Antibody Fv design against the pyocin activator protein PrtN

The target is PrtN from Rhodobacterales, possibly a single domain of it: MKTIDLLLARFGGEPVIPLEIAANYWNYKPDTLKQKIDDGEIRIPYFSLDDASQKARRVVRLTDLAALIDLKYSAATAKFHDRWAELDAV

Starting binder: VH: EVQLVQSGAEVKKPGASVKVSCEASGYTFTYYFMNWVRQATGQGPEWMGWMVQLAGETGYAQKFQGRVTLTGDTSISTAYMELSSLRSEDTAVYYCARGGNNYYPGSQFYMALWGRGTLVTVSS VL: DIVMTQSPSILSASVGDRVTITCRASQTVSGFLAWYQQKPAEAPKLLIYKASTLQSGVPSRFSGSGSGTEFTLTISSLQPDDFGIYYCQQAYKSPYNFGQGTKVEIK

A model of the two together, with the target as the first chain:
């Protein structure tokens, strides 16, 4: 089962989630996640559906969150697999 | 169409640096590992490193550690490989090559999409 | 580093022949093995990944087998378009090395 399918199941099929909910994946306050995205440390965008309001709720696309999770996992497995392969070699 | 377009051939002197670009089109640049592989004339390919833009992660072959830097610019879907302290032994064709995007170990290093290569010649 | 050693270095064969190329790893790479074909002045082309899985668009006359340290690429009926250099590559442990190559010459 793909990560996007699991996220959609968790969030009732919604294509986006509020920034404050996305922040829970890092155990961050919402302003911390926002700052890390603004700084380029976390490379998925947030955005608002309501251009007319300065207080409009910011959201993150679930497809972007799923891609980030999967690519972080792939990078981690490459690094850990090197370590485990070293242990397997004599 | 899905393709990788690399920058043109370069001639450098020993001790210089070179930066090769690789522009991706036809797919989501940030979602895939980009590998860099070089090949000297008459030799087999030599893997140099990987970068995945969305995750902000890189890995380097130890042989090139300290001399190679892999970067990317998401706004123009372009990967870069910079190699410093060039020597004549660095004369080779340099390729960018995209790995797979599936979710099992090793898939990121099976390279099904390649650029055409960039010849870098290091001579005095 | 894992050293990938191919044999033979040069292979001469006729159209229609069955051709086998071997690749030996200096330590286990499990099933993390790919095969590439390279023609003059071109980038390598992926043929086989995961030791035995045929890449999309590759003719079925190509097949791969093996696990651990010993792997083979087989061409069941050699065609004129199959000349070139073949490389194995392991995807198990960094650096993800290639073999030194096997040149296939068609008479």

All structures and effects on binding described here come from prediction, and none from laboratory measurement.

1. The first candidate is H:F33->I/H:A55->I (H: and L: mark the binder's heavy and light chains, target residues have no prefix, and each chain is numbered sequentially). H:F33 in CDR-H1 rests against L71, S74 and A75, while H:A55 in CDR-H2 touches L71 and hydrogen-bonds to K72 through its backbone. The complex is predicted to be far looser than with the template, the best design so far. No reliable binding geometry emerges; ring loss and crowding are both possible causes.

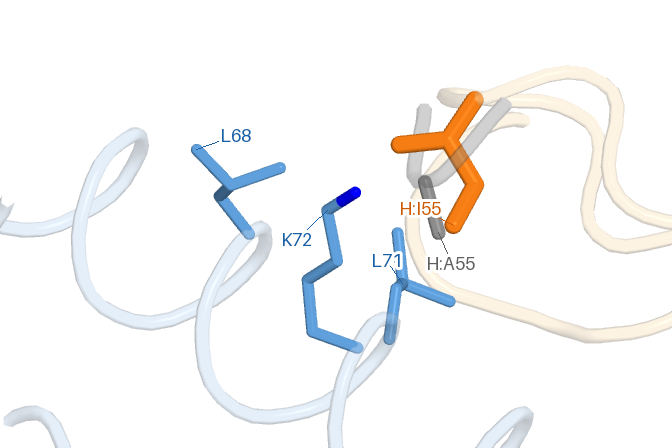
H:A55->I beside L68, L71 and K72, with the old side chain gray, the new one orange and target residues blue. In every panel, a dashed line is a polar contact in that particular model; the discussion ignores those that don't recur across predictions.

2. Next comes H:V52->A/H:E57->G/H:Q108->E/L:Y96->M. H:V52 contacts L71, H:E57 forms salt bridges with K72 and K79, H:Q108 hydrogen-bonds to the S74 backbone, and L:Y96 grazes A78 and D82. The prediction flags a large affinity loss. The binder cannot be placed reliably, perhaps because several contacts are disturbed at once.

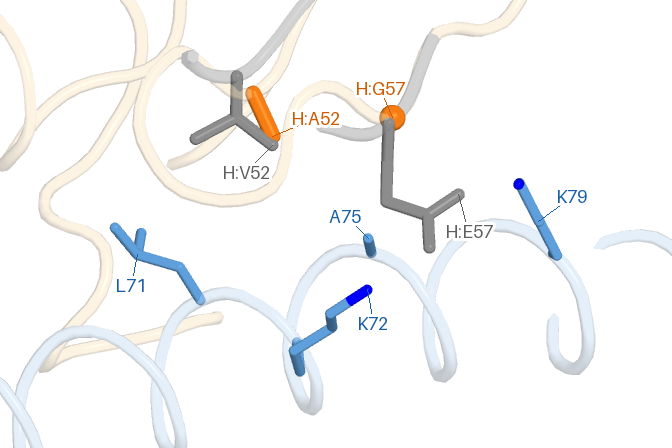
H:E57->G and H:V52->A, overlaid on the template's pose, near L71, K72, A75 and K79.

3. H:E57->K/L:S94->T alters the partner of K72 and K79 and a CDR-L3 serine whose backbone hydrogen-bonds to D82. The computed effect is strongly unfavorable. The pose is uncertain; a lysine facing target lysines plausibly repels them, though the threonine may contribute.

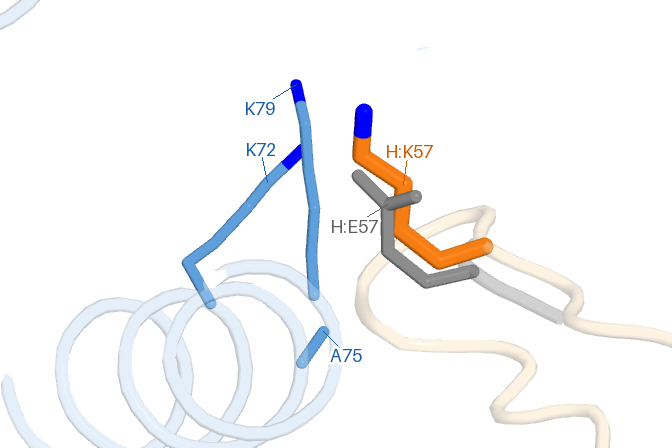
H:E57->K with K72, A75 and K79.

4. In H:Y31->V/H:N102->S/H:Y103->K/L:Q27->Y, H:Y31 originally hydrogen-bonds to D64 and touches A67, H:N102 has no stable partner, H:Y103 meets D70, and L:Q27 brushes A85. The complex is likely about as tight as before, and the template stays. H:V31 contacts L71, H:S102 hydrogen-bonds to S74, and L:Y27 reaches A89 and the D88 backbone, while H:K103 finds no lasting contact. Gains and losses may cancel.

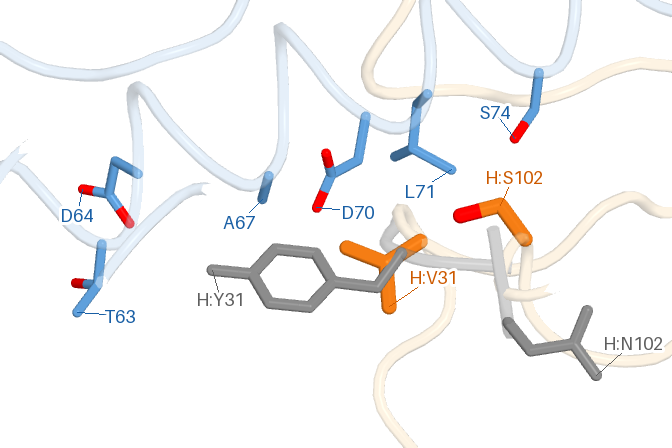
H:Y31->V and H:N102->S near D64, A67, L71 and S74.

5. L:F32->W enlarges the CDR-L1 ring lying against H81. The model signals an affinity gain, and this candidate becomes the template. Tryptophan keeps the H81 contact, probably offering the imidazole a broader surface. Elsewhere, H:Y103 shifts from D70 to K2.

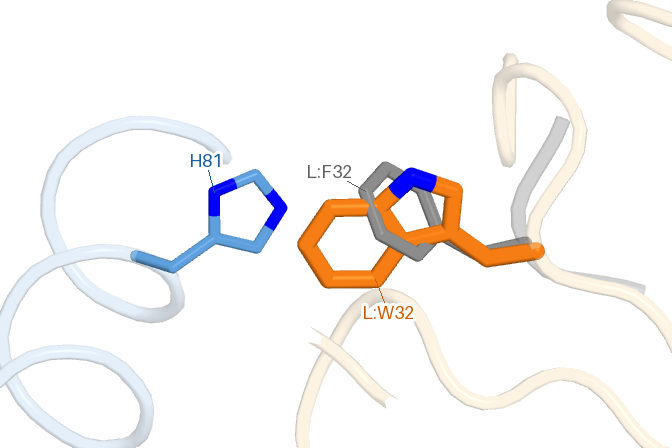
L:F32->W beside H81.

6. H:L54->F/H:A55->G/L:S94->E/L:Y96->F changes the leucine set among R43, A67, L68 and L71, the alanine against L71 and K72, and the light-chain serine and tyrosine near D82. The expected effect is strongly unfavorable. No dependable pose results, so crowding by phenylalanine and repulsion between glutamate and D82 remain conjectures.

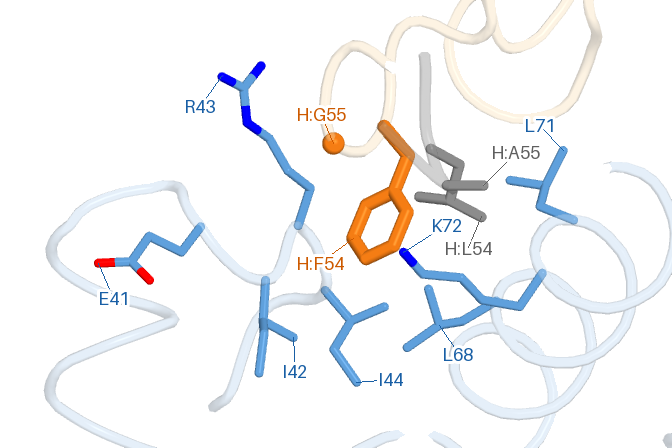
H:L54->F and H:A55->G near R43, I44, L68, L71 and K72.

7. L:Y92->H replaces a tyrosine that touches H81 and A85 and hydrogen-bonds to H81 through its backbone. The complex is likely looser. Histidine preserves the H81 interactions but loses A85, suggesting that the larger ring's reach matters. A salt bridge gained between L:K93 and E86 does not appear to compensate.

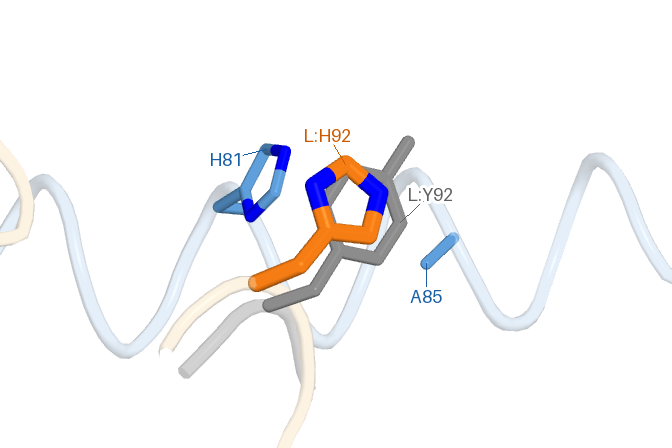
L:Y92->H with H81 and A85.

8. H:Y31->R/L:W32->F/L:Y92->R/L:Y96->L replaces the tyrosine bonded to D64, both rings at H81, and the tyrosine skimming A78 and D82. The prediction points to an affinity loss. Placement is unreliable, but reversing the beneficial tryptophan change probably contributes.

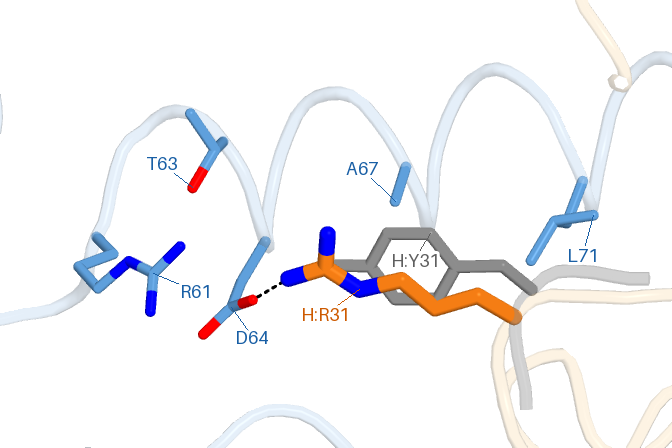
H:Y31->R near R61, D64, A67 and L71.

9. H:Y31->R/H:Q53->E/H:N102->D/L:K93->G again changes the partner of D64. H:Q53 only brushes R43, H:N102 lightly meets L71 and S74, and L:K93 lies against A85 and E86. The computed effect is favorable, and all four changes enter the template. H:R31 forms a salt bridge with D64 and H:E53 with R43, while H:D102 and L:G93 make only faint contact. New hydrogen bonds join L:Q27 to the A85 backbone, L:Y92 to D88, and L:Y96 to D82. Charge complementarity is a plausible explanation, although no change is tested alone.

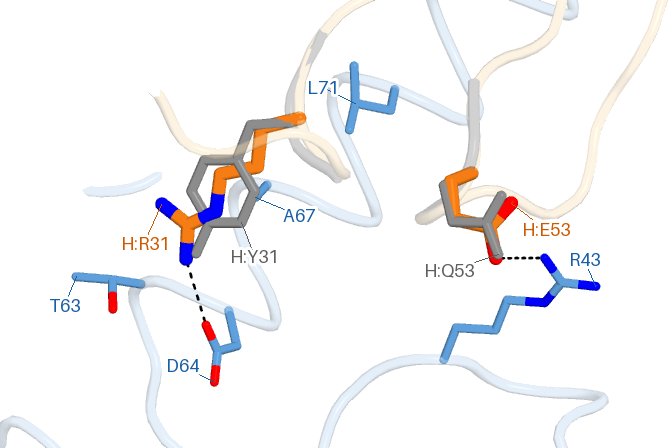
H:Y31->R and H:Q53->E with R43, D64, A67 and L71.

10. H:L54->R/L:G93->V/L:S94->I/L:Y96->L replaces the leucine contacting R43, I44, A67 and L71, the glycine near D82 and A85, and the serine and tyrosine bonded to D82. The complex is likely far looser. Without a trustworthy pose, the loss cannot be divided between CDR-H2 and CDR-L3.

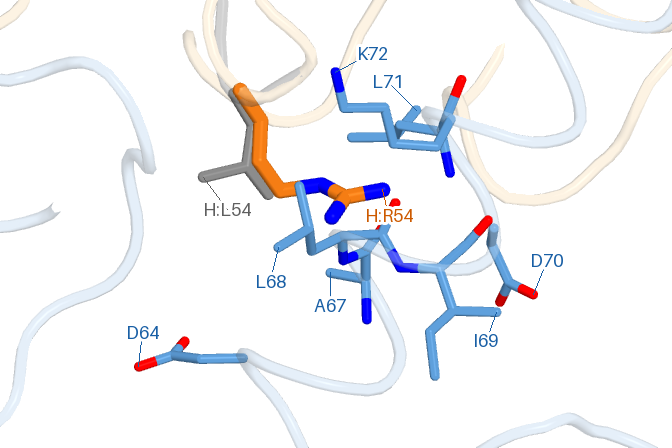
H:L54->R, overlaid on the template's pose, near D64, A67, L68 and L71.

11. L:Y96->W exchanges the tyrosine that hydrogen-bonds to D82 for a larger ring. The model flags an affinity loss. Tryptophan leans against A78 but gives up the D82 bond, and H:E53 loses its backbone bond to R43. The tyrosine hydroxyl seems more useful here than added bulk.

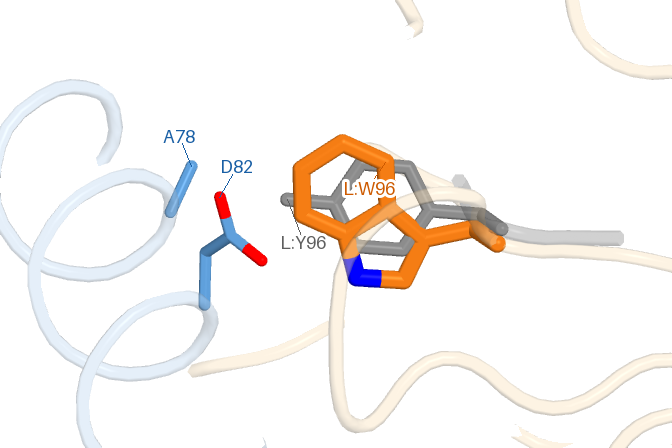
L:Y96->W with A78 and D82.

12. H:L54->R now appears alone, in the site formed by R43, I44, A67 and L71. Its predicted effect is unfavorable. Arginine forms a salt bridge with D64 and touches R43, L68 and L71, but leaves I44 and A67. Placing a positive charge in a largely nonpolar site beside R43 probably costs more than the bridge returns.

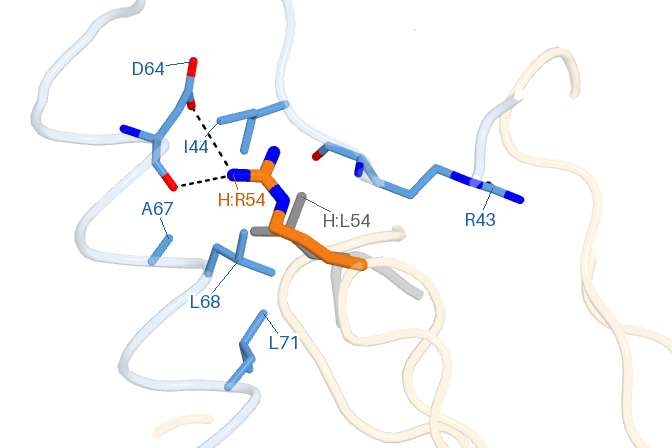
H:L54->R among R43, I44, D64, A67, L68 and L71.

13. L:S94->D changes the serine whose backbone bonds to D82. The complex is expected to be far looser. The backbone bond survives, but the new carboxylate sits close to that of D82, making repulsion the likely cause. Earlier candidates with threonine, glutamate or isoleucine here also fare poorly, though each carries other changes.

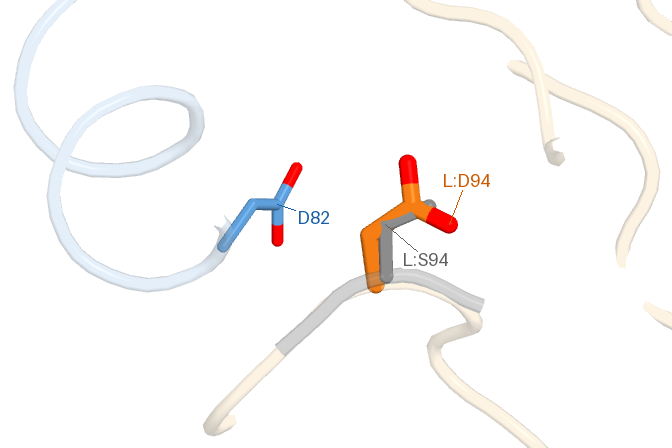
L:S94->D beside D82.

14. H:T58->D/H:G106->D replaces a CDR-H2 threonine grazing K79 and a CDR-H3 glycine with no persistent contact. The prediction indicates an affinity gain, and both changes join the template. H:D58 hydrogen-bonds to K79 through its backbone, while H:D106 stays unengaged. H:D102 now meets A67 and L71, and H:L54 trades R43 for L68. Added negative charge near K79 or reseated loops may help, but the two changes cannot be separated.

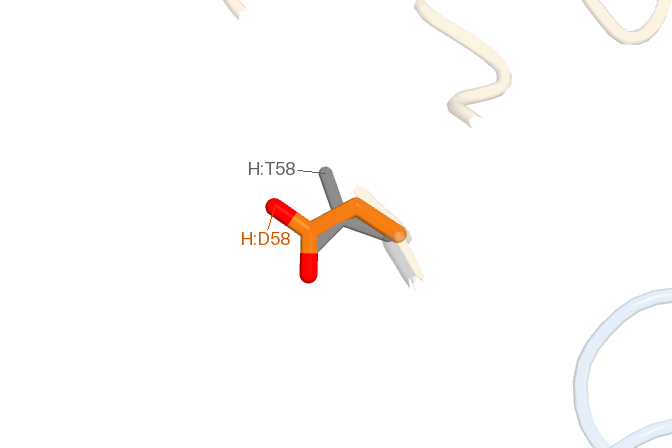
H:T58->D, with no target residue close enough to be drawn.

15. H:F33->S removes the ring resting on S74 and A75. The computed effect is strongly unfavorable. Serine holds no stable contact, H:W50 loses K79, and H:D102 loses A67 and L71, despite new contacts by H:P105 and L:W32. The ring probably seats the binder against the helix, consistent with the poor result of the candidate carrying isoleucine here.

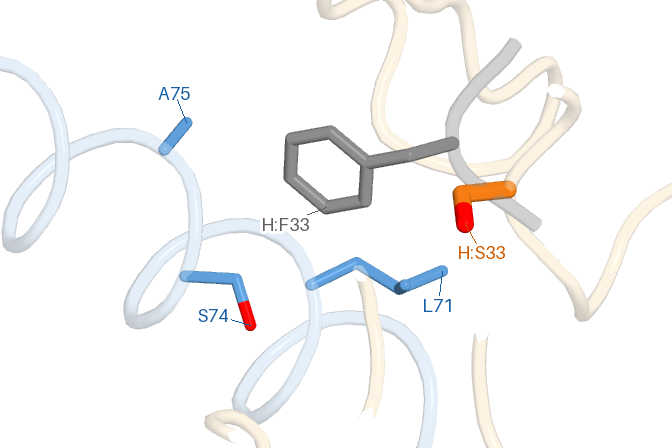
H:F33->S near L71, S74 and A75.

16. H:W50->V/L:Q27->F replaces the tryptophan covering A75 and K79 and the glutamine that touches A89 and bonds to the A85 backbone. The complex is likely far looser. No credible pose is found. Losing the indole is the stronger suspect, since an earlier candidate tolerates an aromatic residue at L:27.

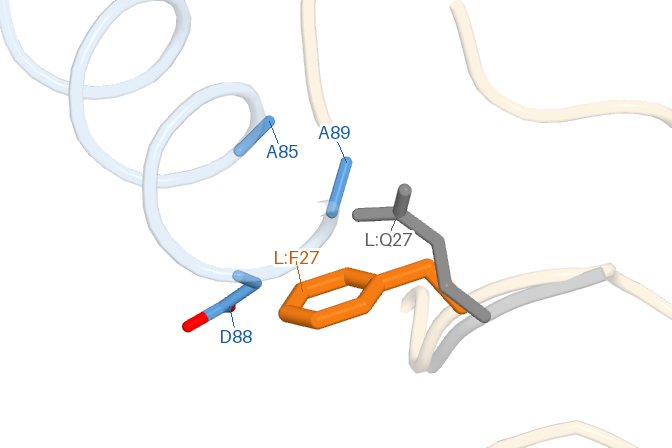
L:Q27->F, overlaid on the template's pose, near A85, D88 and A89.

17. H:Q108->R changes the CDR-H3 glutamine that touches S74 and bonds to its backbone. The model suggests essentially unchanged affinity, so the template stays. Arginine keeps that bond, adds hydrogen bonds to S74 and T77, and contacts A78. The contacts do not explain why these additions bring no gain.

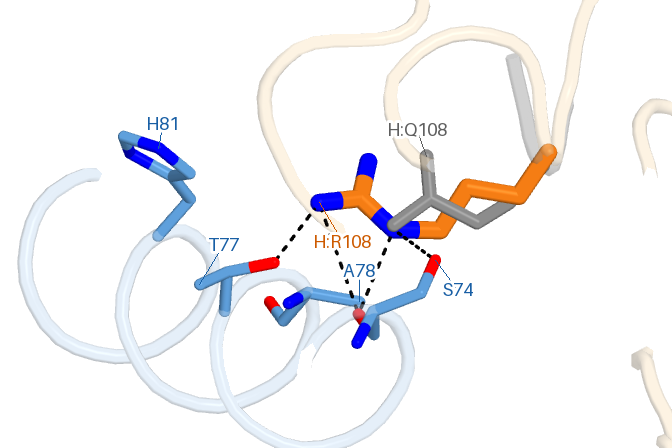
H:Q108->R with S74, T77, A78 and H81.

The best design is candidate 14, which carries H:Y31->R/H:Q53->E/H:T58->D/H:N102->D/H:G106->D/L:F32->W/L:K93->G. It is predicted to bind far better than the start, with moderate confidence in the interface.

Final sequence: VH: EVQLVQSGAEVKKPGASVKVSCEASGYTFTRYFMNWVRQATGQGPEWMGWMVELAGEDGYAQKFQGRVTLTGDTSISTAYMELSSLRSEDTAVYYCARGGNDYYPDSQFYMALWGRGTLVTVSS VL: DIVMTQSPSILSASVGDRVTITCRASQTVSGWLAWYQQKPAEAPKLLIYKASTLQSGVPSRFSGSGSGTEFTLTISSLQPDDFGIYYCQQAYGSPYNFGQGTKVEIK

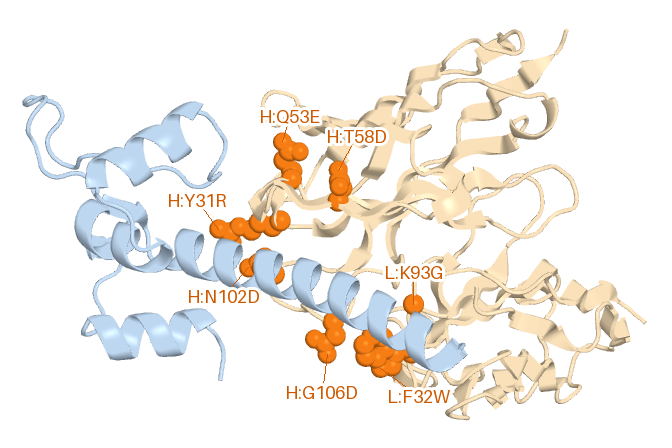
The final complex, with the target pale blue, the binder pale orange and side chains differing from the start shown as orange spheres.

The predictions favor nonpolar cover along the target's helical surface: aromatic H:F33 and H:W50 over S74, A75 and K79, and leucine at H:54 against I44, L68 and L71, with H:V52 and H:A55 alongside. H81 suits large rings, namely L:W32 and L:Y92. Around these contacts, the best model pairs H:R31 with D64, H:E53 with R43, and H:E57 with K72 and K79, and places H:D58 near K79, although these residues are tested only in combinations. D82 is best served by neutral hydrogen-bonding partners, the backbone of L:S94 and the side chain of L:Y96.

The predictions disfavor an acid at L:94, arginine at H:54, smaller side chains at H:33 or L:92, and tryptophan at L:96. Less directly, they warn against shrinking H:W50 or removing the negative charge of H:E57. Additional hydrogen bonds or salt bridges do not by themselves ensure tighter predicted binding.